Student: The target is 8-oxo-dGTP diphosphatase from Spirochaetales, and the site is a patch of strands and loops rich in valine and tyrosine, bordered by charged residues.

Its sequence is: MSKVSIACIALLNGKILVAHRNPTGQMGGRWEFPGGKVEPGETDKEAVVREIKEEFGITVVYVGKKIAETSFIHNEEKVLLHAYRIYVPHDGIEKKYTLTEHTEYNWIPVEDVAKLNFVDSDLLLYPKVKSYILEELKK

The starting 66-residue minibinder is: QRERERELTPRERKAFRKELRRKGINPEYLWREFRREGLSEVEIVRKLRELASGEAPEQMRKFARQ

Co-folded model of the target and the binder:
């Protein structure tokens, strides 16, 4: 039985949203793309909307396409990880979000992910996320 | 096209909003933004149906502020 998690890629003013995990837990104190587990009865896109609201207090405007996927083993179970482009209100850089699961967040150039101490599973997504974002910036 | 250009009943609106939310589309936010752009309620529903069908990345550009 495979579990599904989603990761969210918001792009605003040429930068993407990353968040720093609370210091406790297996991957504590690392940076990640916002996300979480898909719950029974939810679509992936419903989970994106719910997780972003719970974690940042943001009402997602639109969940776009799945831009990357990978899998990994956690506690002897296969976990599917699906990355979605998301669209948030355009004033997100200027407003402070209310954080419930993270110590801080930042809007960074996609290239700067490689300079951060990032969660291992999200790094599996990174080559495709970077390629996608660089193409989006050419538009 | 003309037969789809009437306002939705309350029941139809509820079902439509549920469909949109299952697809990750925020009907209240987008409704408000399209009204600010001067679209009628019929035109807003048409735009939201286009988004629901997967045809609308261009309409979302302004919300991304590239």

Tutor: Every structure here is a computer model, and every effect on binding is predicted from those models rather than measured.

Student: Should I expect the binder swaps N26M and L30G to leave binding intact, or change it?

Tutor: Change it for the worse, by prediction. The binder's loop residue Asn26 hydrogen-bonds to the backbone of target Val60 and Val61, and both it and binder Leu30 rest against Val61. The mutant cannot be placed reliably, so its contacts are unknown. Losing either the amide or leucine's bulk could be responsible.

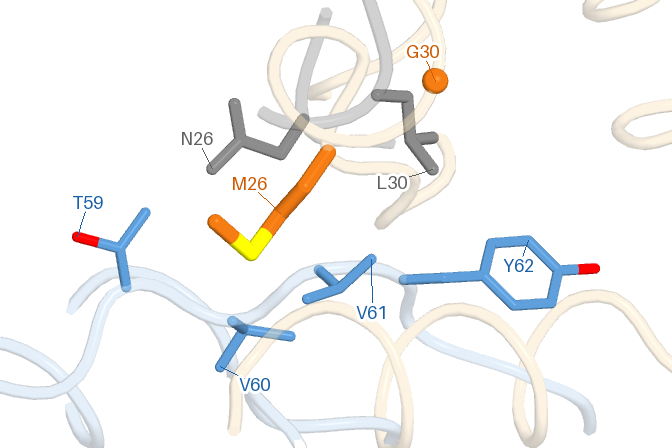
N26M and L30G overlaid on the earlier pose near target Val60 and Val61, with old side chains gray, new ones orange and target residues blue. Throughout, dashed lines are the polar contacts of just the one model drawn; the text follows the consensus of the predictions, so the two can differ.

Student: If M60F and F63L were the only differences from the working design, would binding remain the same?

Tutor: No, it is predicted to decrease. In the binder's fourth helix, Met60 touches target Val61, Tyr62 and Tyr87, while Phe63 also covers Val61. No dependable pose emerges. Both replacements are hydrophobic, which suggests that shape matters too.

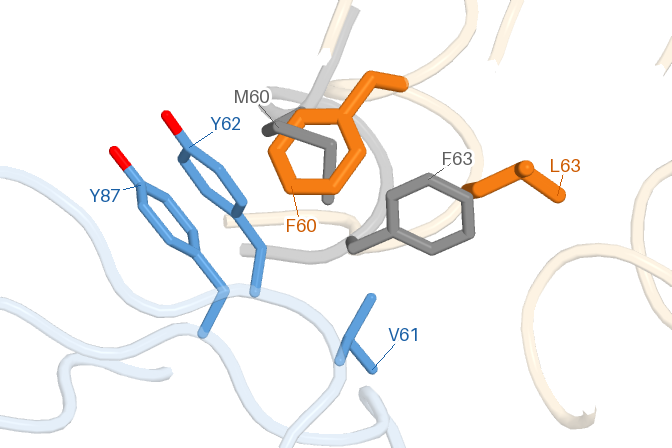
M60F and F63L beside target Val61, Tyr62 and Tyr87.

Student: Describe how the I25W mutant binds compared with the working design.

Tutor: More weakly, in the model. The binder's loop sets Ile25 against target Tyr62. Tryptophan leaves the docking uncertain, perhaps because its large ring cannot fit where isoleucine does.

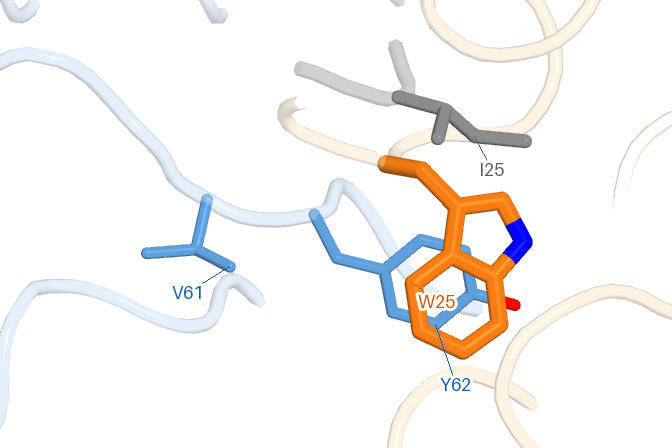
I25W overlaid near target Val61 and Tyr62.

Student: Does I25Q with F63L reduce binding?

Tutor: Yes, predicted binding falls, with no trustworthy placement. Glutamine puts a polar group where Ile25 meets target Tyr62, and leucine removes the ring lying on target Val61. Either could hurt.

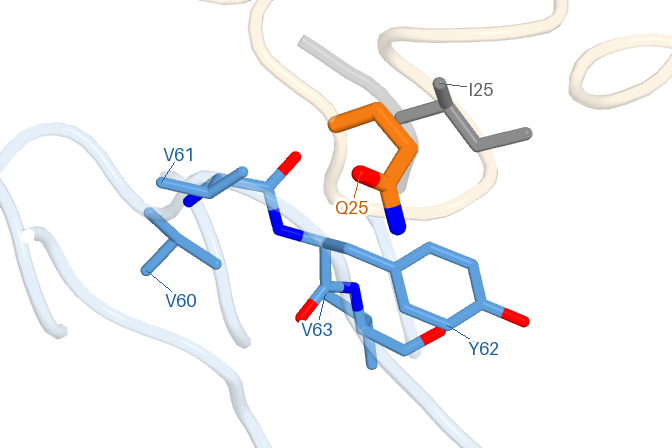
I25Q overlaid near target Val61, Tyr62 and Val63.

Student: Should I expect G24Y with A64F to change binding?

Tutor: Expect it to stay about the same. In the binder's loop, Tyr24 keeps glycine's backbone hydrogen bond to target Val63, adds a hydrogen bond to Thr43, and leans on Lys45, Glu46 and Val63. Binder Phe64 retains alanine's contact with target Tyr87 and reaches Val61. The added contacts bring no clear gain, and neither swap is kept.

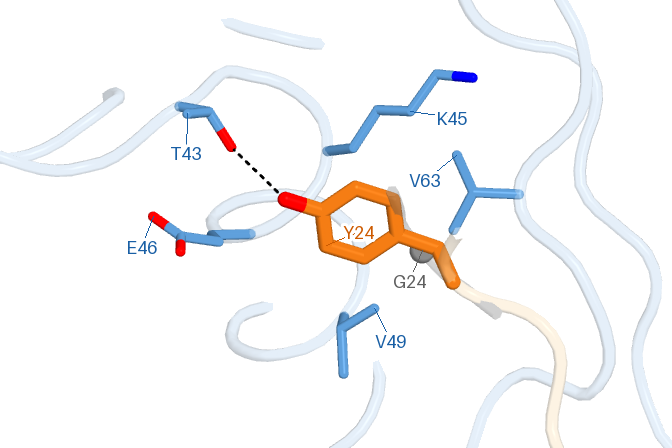
G24Y among target Thr43, Lys45, Glu46 and Val63.

Student: With only K23Y and N26M changed, would binding remain the same?

Tutor: No, modelled binding drops, and the pose is unresolved. Binder Lys23 only grazes target Lys45 and Val63, so losing Asn26's amide beside the target backbone seems the likelier cause, though neither swap is isolated.

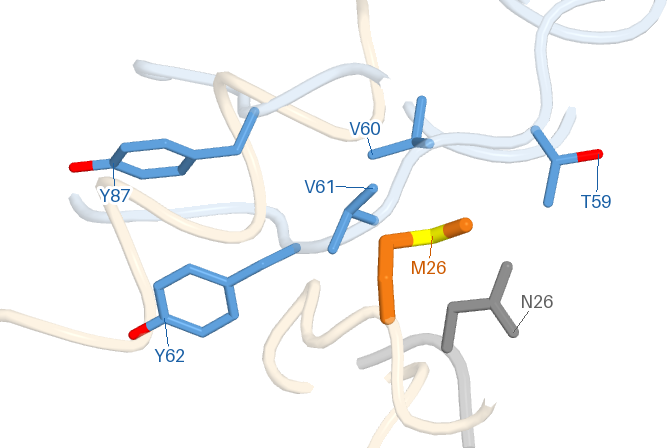
N26M overlaid near target Thr59, Val60 and Val61.

Student: How does the mutant with R22Y and I25V compare?

Tutor: It is predicted to bind more weakly, without a settled pose. Arg22, in the binder's first helix, makes a backbone hydrogen bond to target Thr43. Tyrosine might disturb that, or valine might be too short to replace Ile25 against target Tyr62.

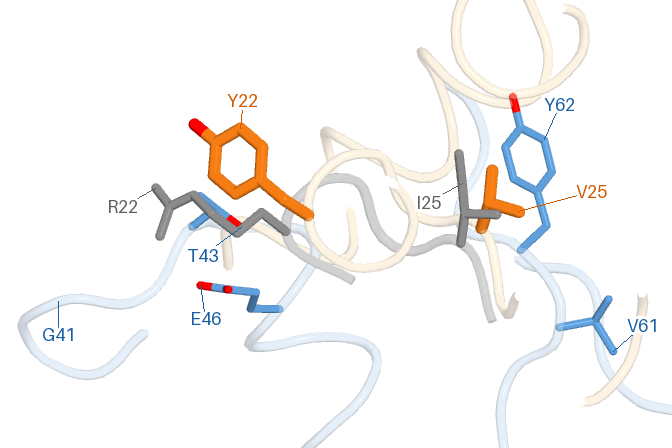
R22Y and I25V overlaid near target Thr43, Glu46 and Tyr62.

Student: Does R65E reduce binding?

Tutor: No, predicted binding roughly holds. Near the binder's end, Arg65 brushes target Asn13 and His90, while Glu65 brushes Asn13 and Lys139. Such light contact may explain why reversing the charge matters little. The working design keeps arginine.

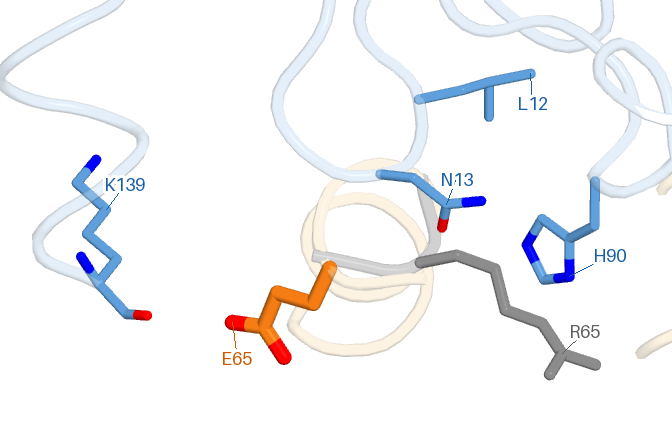
R65E near target Asn13, His90 and Lys139.

Student: Should I expect R22E to leave binding intact, or change it?

Tutor: Expect a change for the worse, with no reliable docking. Glutamate could in principle keep the backbone bond to target Thr43, so that contact does not explain the loss. Repulsion from nearby target Glu46 is possible in this design, but only a guess.

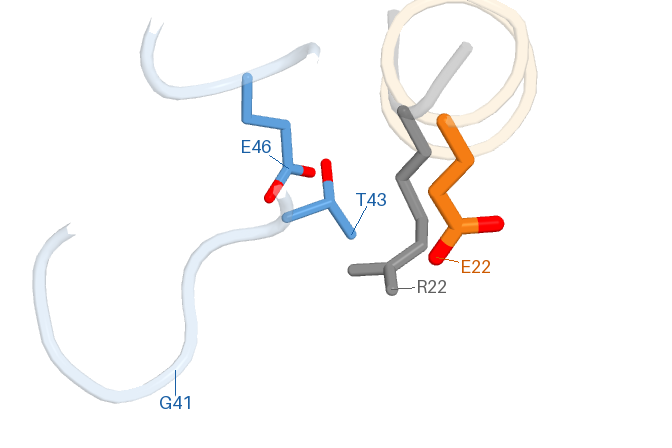
R22E near target Gly41, Thr43 and Glu46.

Student: If F63E and A64N were the only differences, would binding stay the same?

Tutor: No, computed binding decreases. Binder Phe63 and Ala64 lie against target Val61 and Tyr87, respectively. The new arrangement is uncertain, but charged or polar groups would plausibly pay to shed water against that surface.

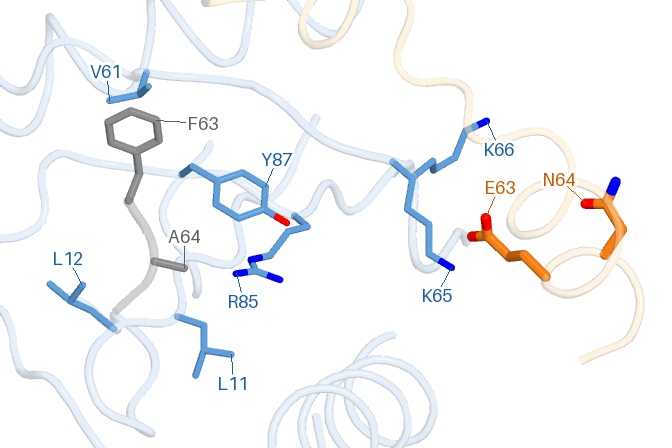
F63E and A64N overlaid near target Val61 and Tyr87.

Student: Describe binding with N26V and L51Q.

Tutor: It is predicted to be weaker, with no clear pose. Valine lacks Asn26's amide for bonding to the target backbone, and glutamine makes the third helix polar where Leu51 meets target Tyr62. Their effects cannot be separated.

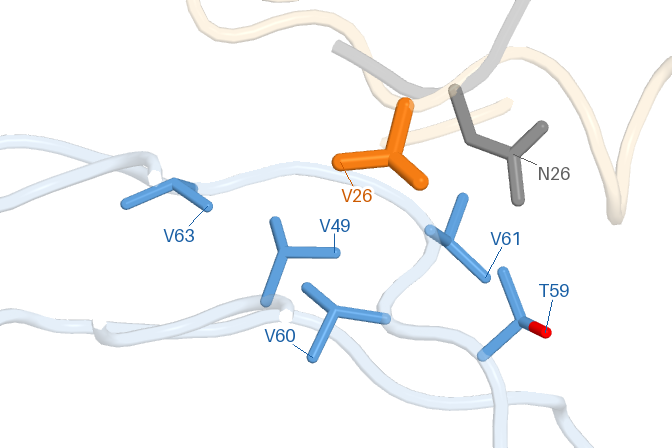
N26V beside target Val60 and Val61.

Student: Does R22L reduce binding?

Tutor: Yes, in the prediction, and whether the bond to target Thr43 survives is unknown. Leucine is neutral, so charge repulsion cannot explain every loss here. Arginine may help this version of the binder settle on the target.

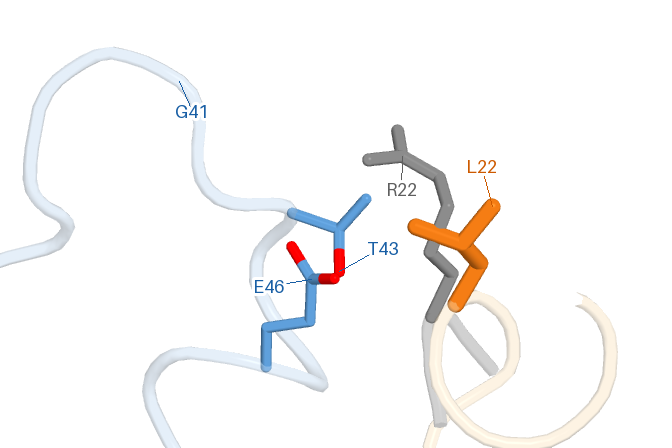
R22L overlaid near target Thr43 and Glu46.

Student: Should I expect N26M with R65Q to change binding?

Tutor: Yes, the model makes it worse and finds no firm placement. Binder position 65 lies at the fringe and tolerates glutamate, so suspicion again falls on replacing Asn26 against target Val60 and Val61.

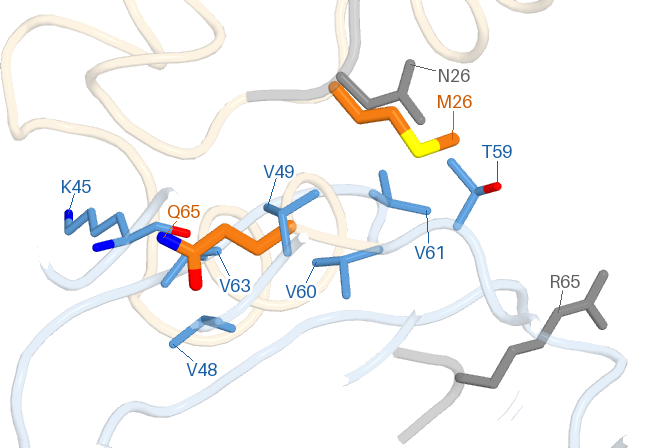
N26M and R65Q overlaid, with target Val60, Val61 and Val63.

Student: With only A56E and F63Y changed, would binding remain the same?

Tutor: No, it is predicted to increase, and both swaps enter the working design. Binder Ala56 has no steady contact, whereas Glu56 hydrogen-bonds from its loop to target Tyr87. Tyr63 trades phenylalanine's contact with target Val61 for Tyr87, Val88, Pro89 and His90. A ring with a polar tip may suit that partly polar stretch, though either swap could supply the gain.

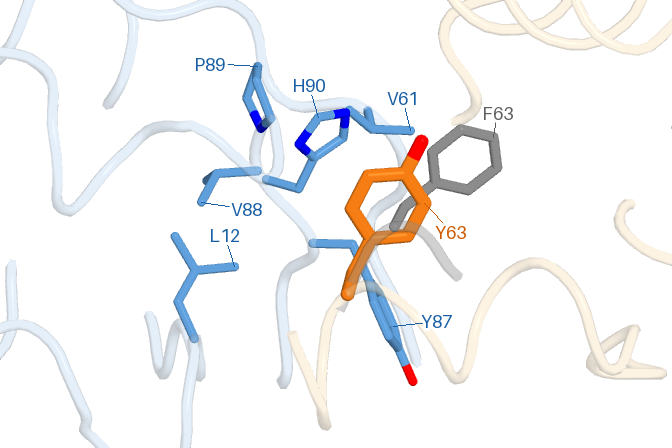
F63Y with target Val61, Tyr87, Val88, Pro89 and His90.

Student: How does a mutant adding P27A and V42A compare?

Tutor: It is modelled to bind more tightly, so both are kept. These positions, in the binder's second and third helices, have no lasting target contact before or after. Binder Arg22 now nestles against target Thr43, hinting at an indirect adjustment of the fold.

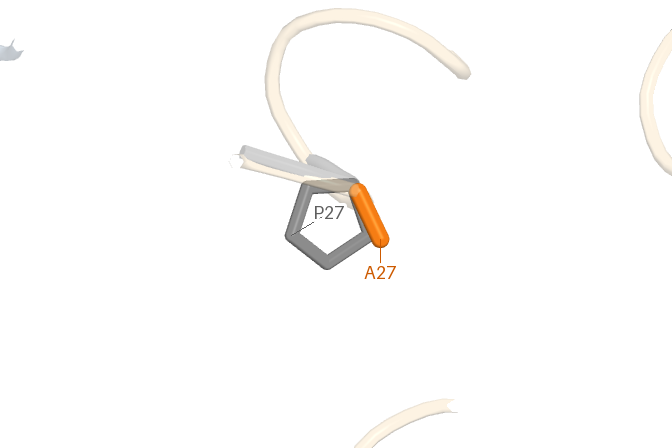
P27A, with no target residue close enough to draw.

Student: Does R22E with G54S reduce binding?

Tutor: No, predicted binding increases, and both carry forward. Binder Glu22 keeps the backbone bond and packing with target Thr43 but loses arginine's salt bridge to Glu46. Unlike glycine, Ser54 makes a backbone hydrogen bond to target Tyr62. Nearby, binder Pro57 meets Tyr62 and binder Glu56 meets target Lys65, although Glu56 also nears the like-charged target Glu136, and binder Tyr63 slips off Tyr87. Since R22E alone hurts the starting design, the rearranged loop may be compensating, but the intervening swaps could also have changed what position 22 tolerates.

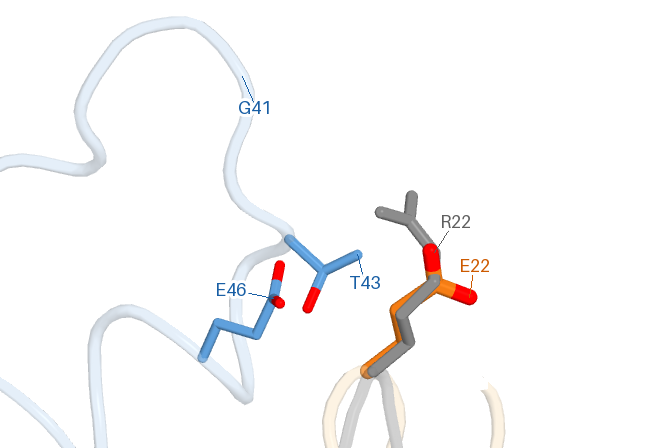
R22E beside target Thr43 and Glu46.

Student: Should I expect Q59Y to leave binding intact, or change it?

Tutor: Expect a change for the better, and the working design takes it. Neither glutamine nor tyrosine at this fourth-helix position touches the target steadily, but binder Glu55 gains contact with target Lys65. Tyrosine might steady the neighboring loop, though the contacts do not establish that.

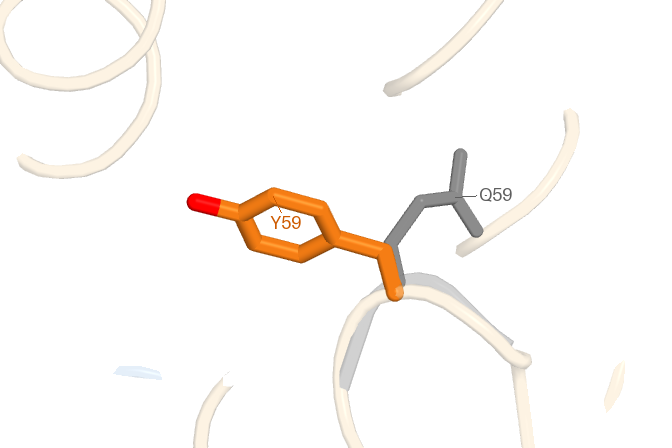
Q59Y, with no target residue within drawing range.

Student: If E22H and E55A were the only differences, would binding remain the same?

Tutor: No, predicted binding falls sharply, leaving no credible pose. Histidine may upset Glu22's fit against target Thr43, while alanine removes the long, acidic side chain beside target Lys65. Either or both could matter, and neither is kept.

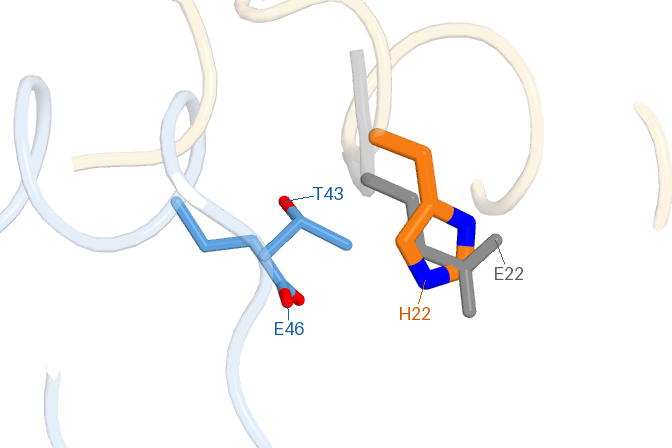
E22H overlaid near target Thr43 and Glu46.

Student: Which design comes out best overall?

Tutor: The one carrying R22E, P27A, V42A, G54S, A56E, Q59Y and F63Y. It has a confidently modelled interface and is predicted to bind far better than the start.

Its sequence is: QRERERELTPRERKAFRKELREKGINAEYLWREFRREGLSEAEIVRKLRELASSEEPEYMRKYARQ

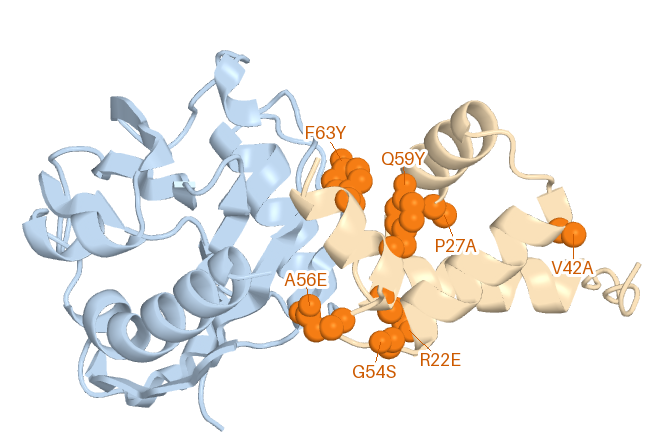
The final complex, with the target pale blue, the binder pale orange and side chains that differ from the start as orange spheres.

Student: What does this target want from a binder?

Tutor: The predictions favor a loop that pairs with the target's backbone, through binder Gly24 to Val63 and binder Asn26 to Val60 and Val61. Around it they favor fitted hydrophobic side chains, with binder Ile25, Tyr29, Leu30, Met60 and Ala64 covering target Val61, Tyr62 and Tyr87. An aromatic with a polar tip, binder Tyr63, serves the stretch from target Tyr87 to His90, touching Tyr87 again in the final model and hydrogen-bonding to Val88's backbone.

They also favor backbone bonds from binder Leu51 and Ser54 to target Tyr62, and complementary charges at the rim: binder Glu55 and Glu56 by target Lys65, and binder Arg21 by target Glu46. They argue against tryptophan at binder position 25 and, less directly, against replacing Asn26 or putting leucine or glutamate at 63. Position 22 depends on its context, and extra contacts alone do not ensure better predicted binding.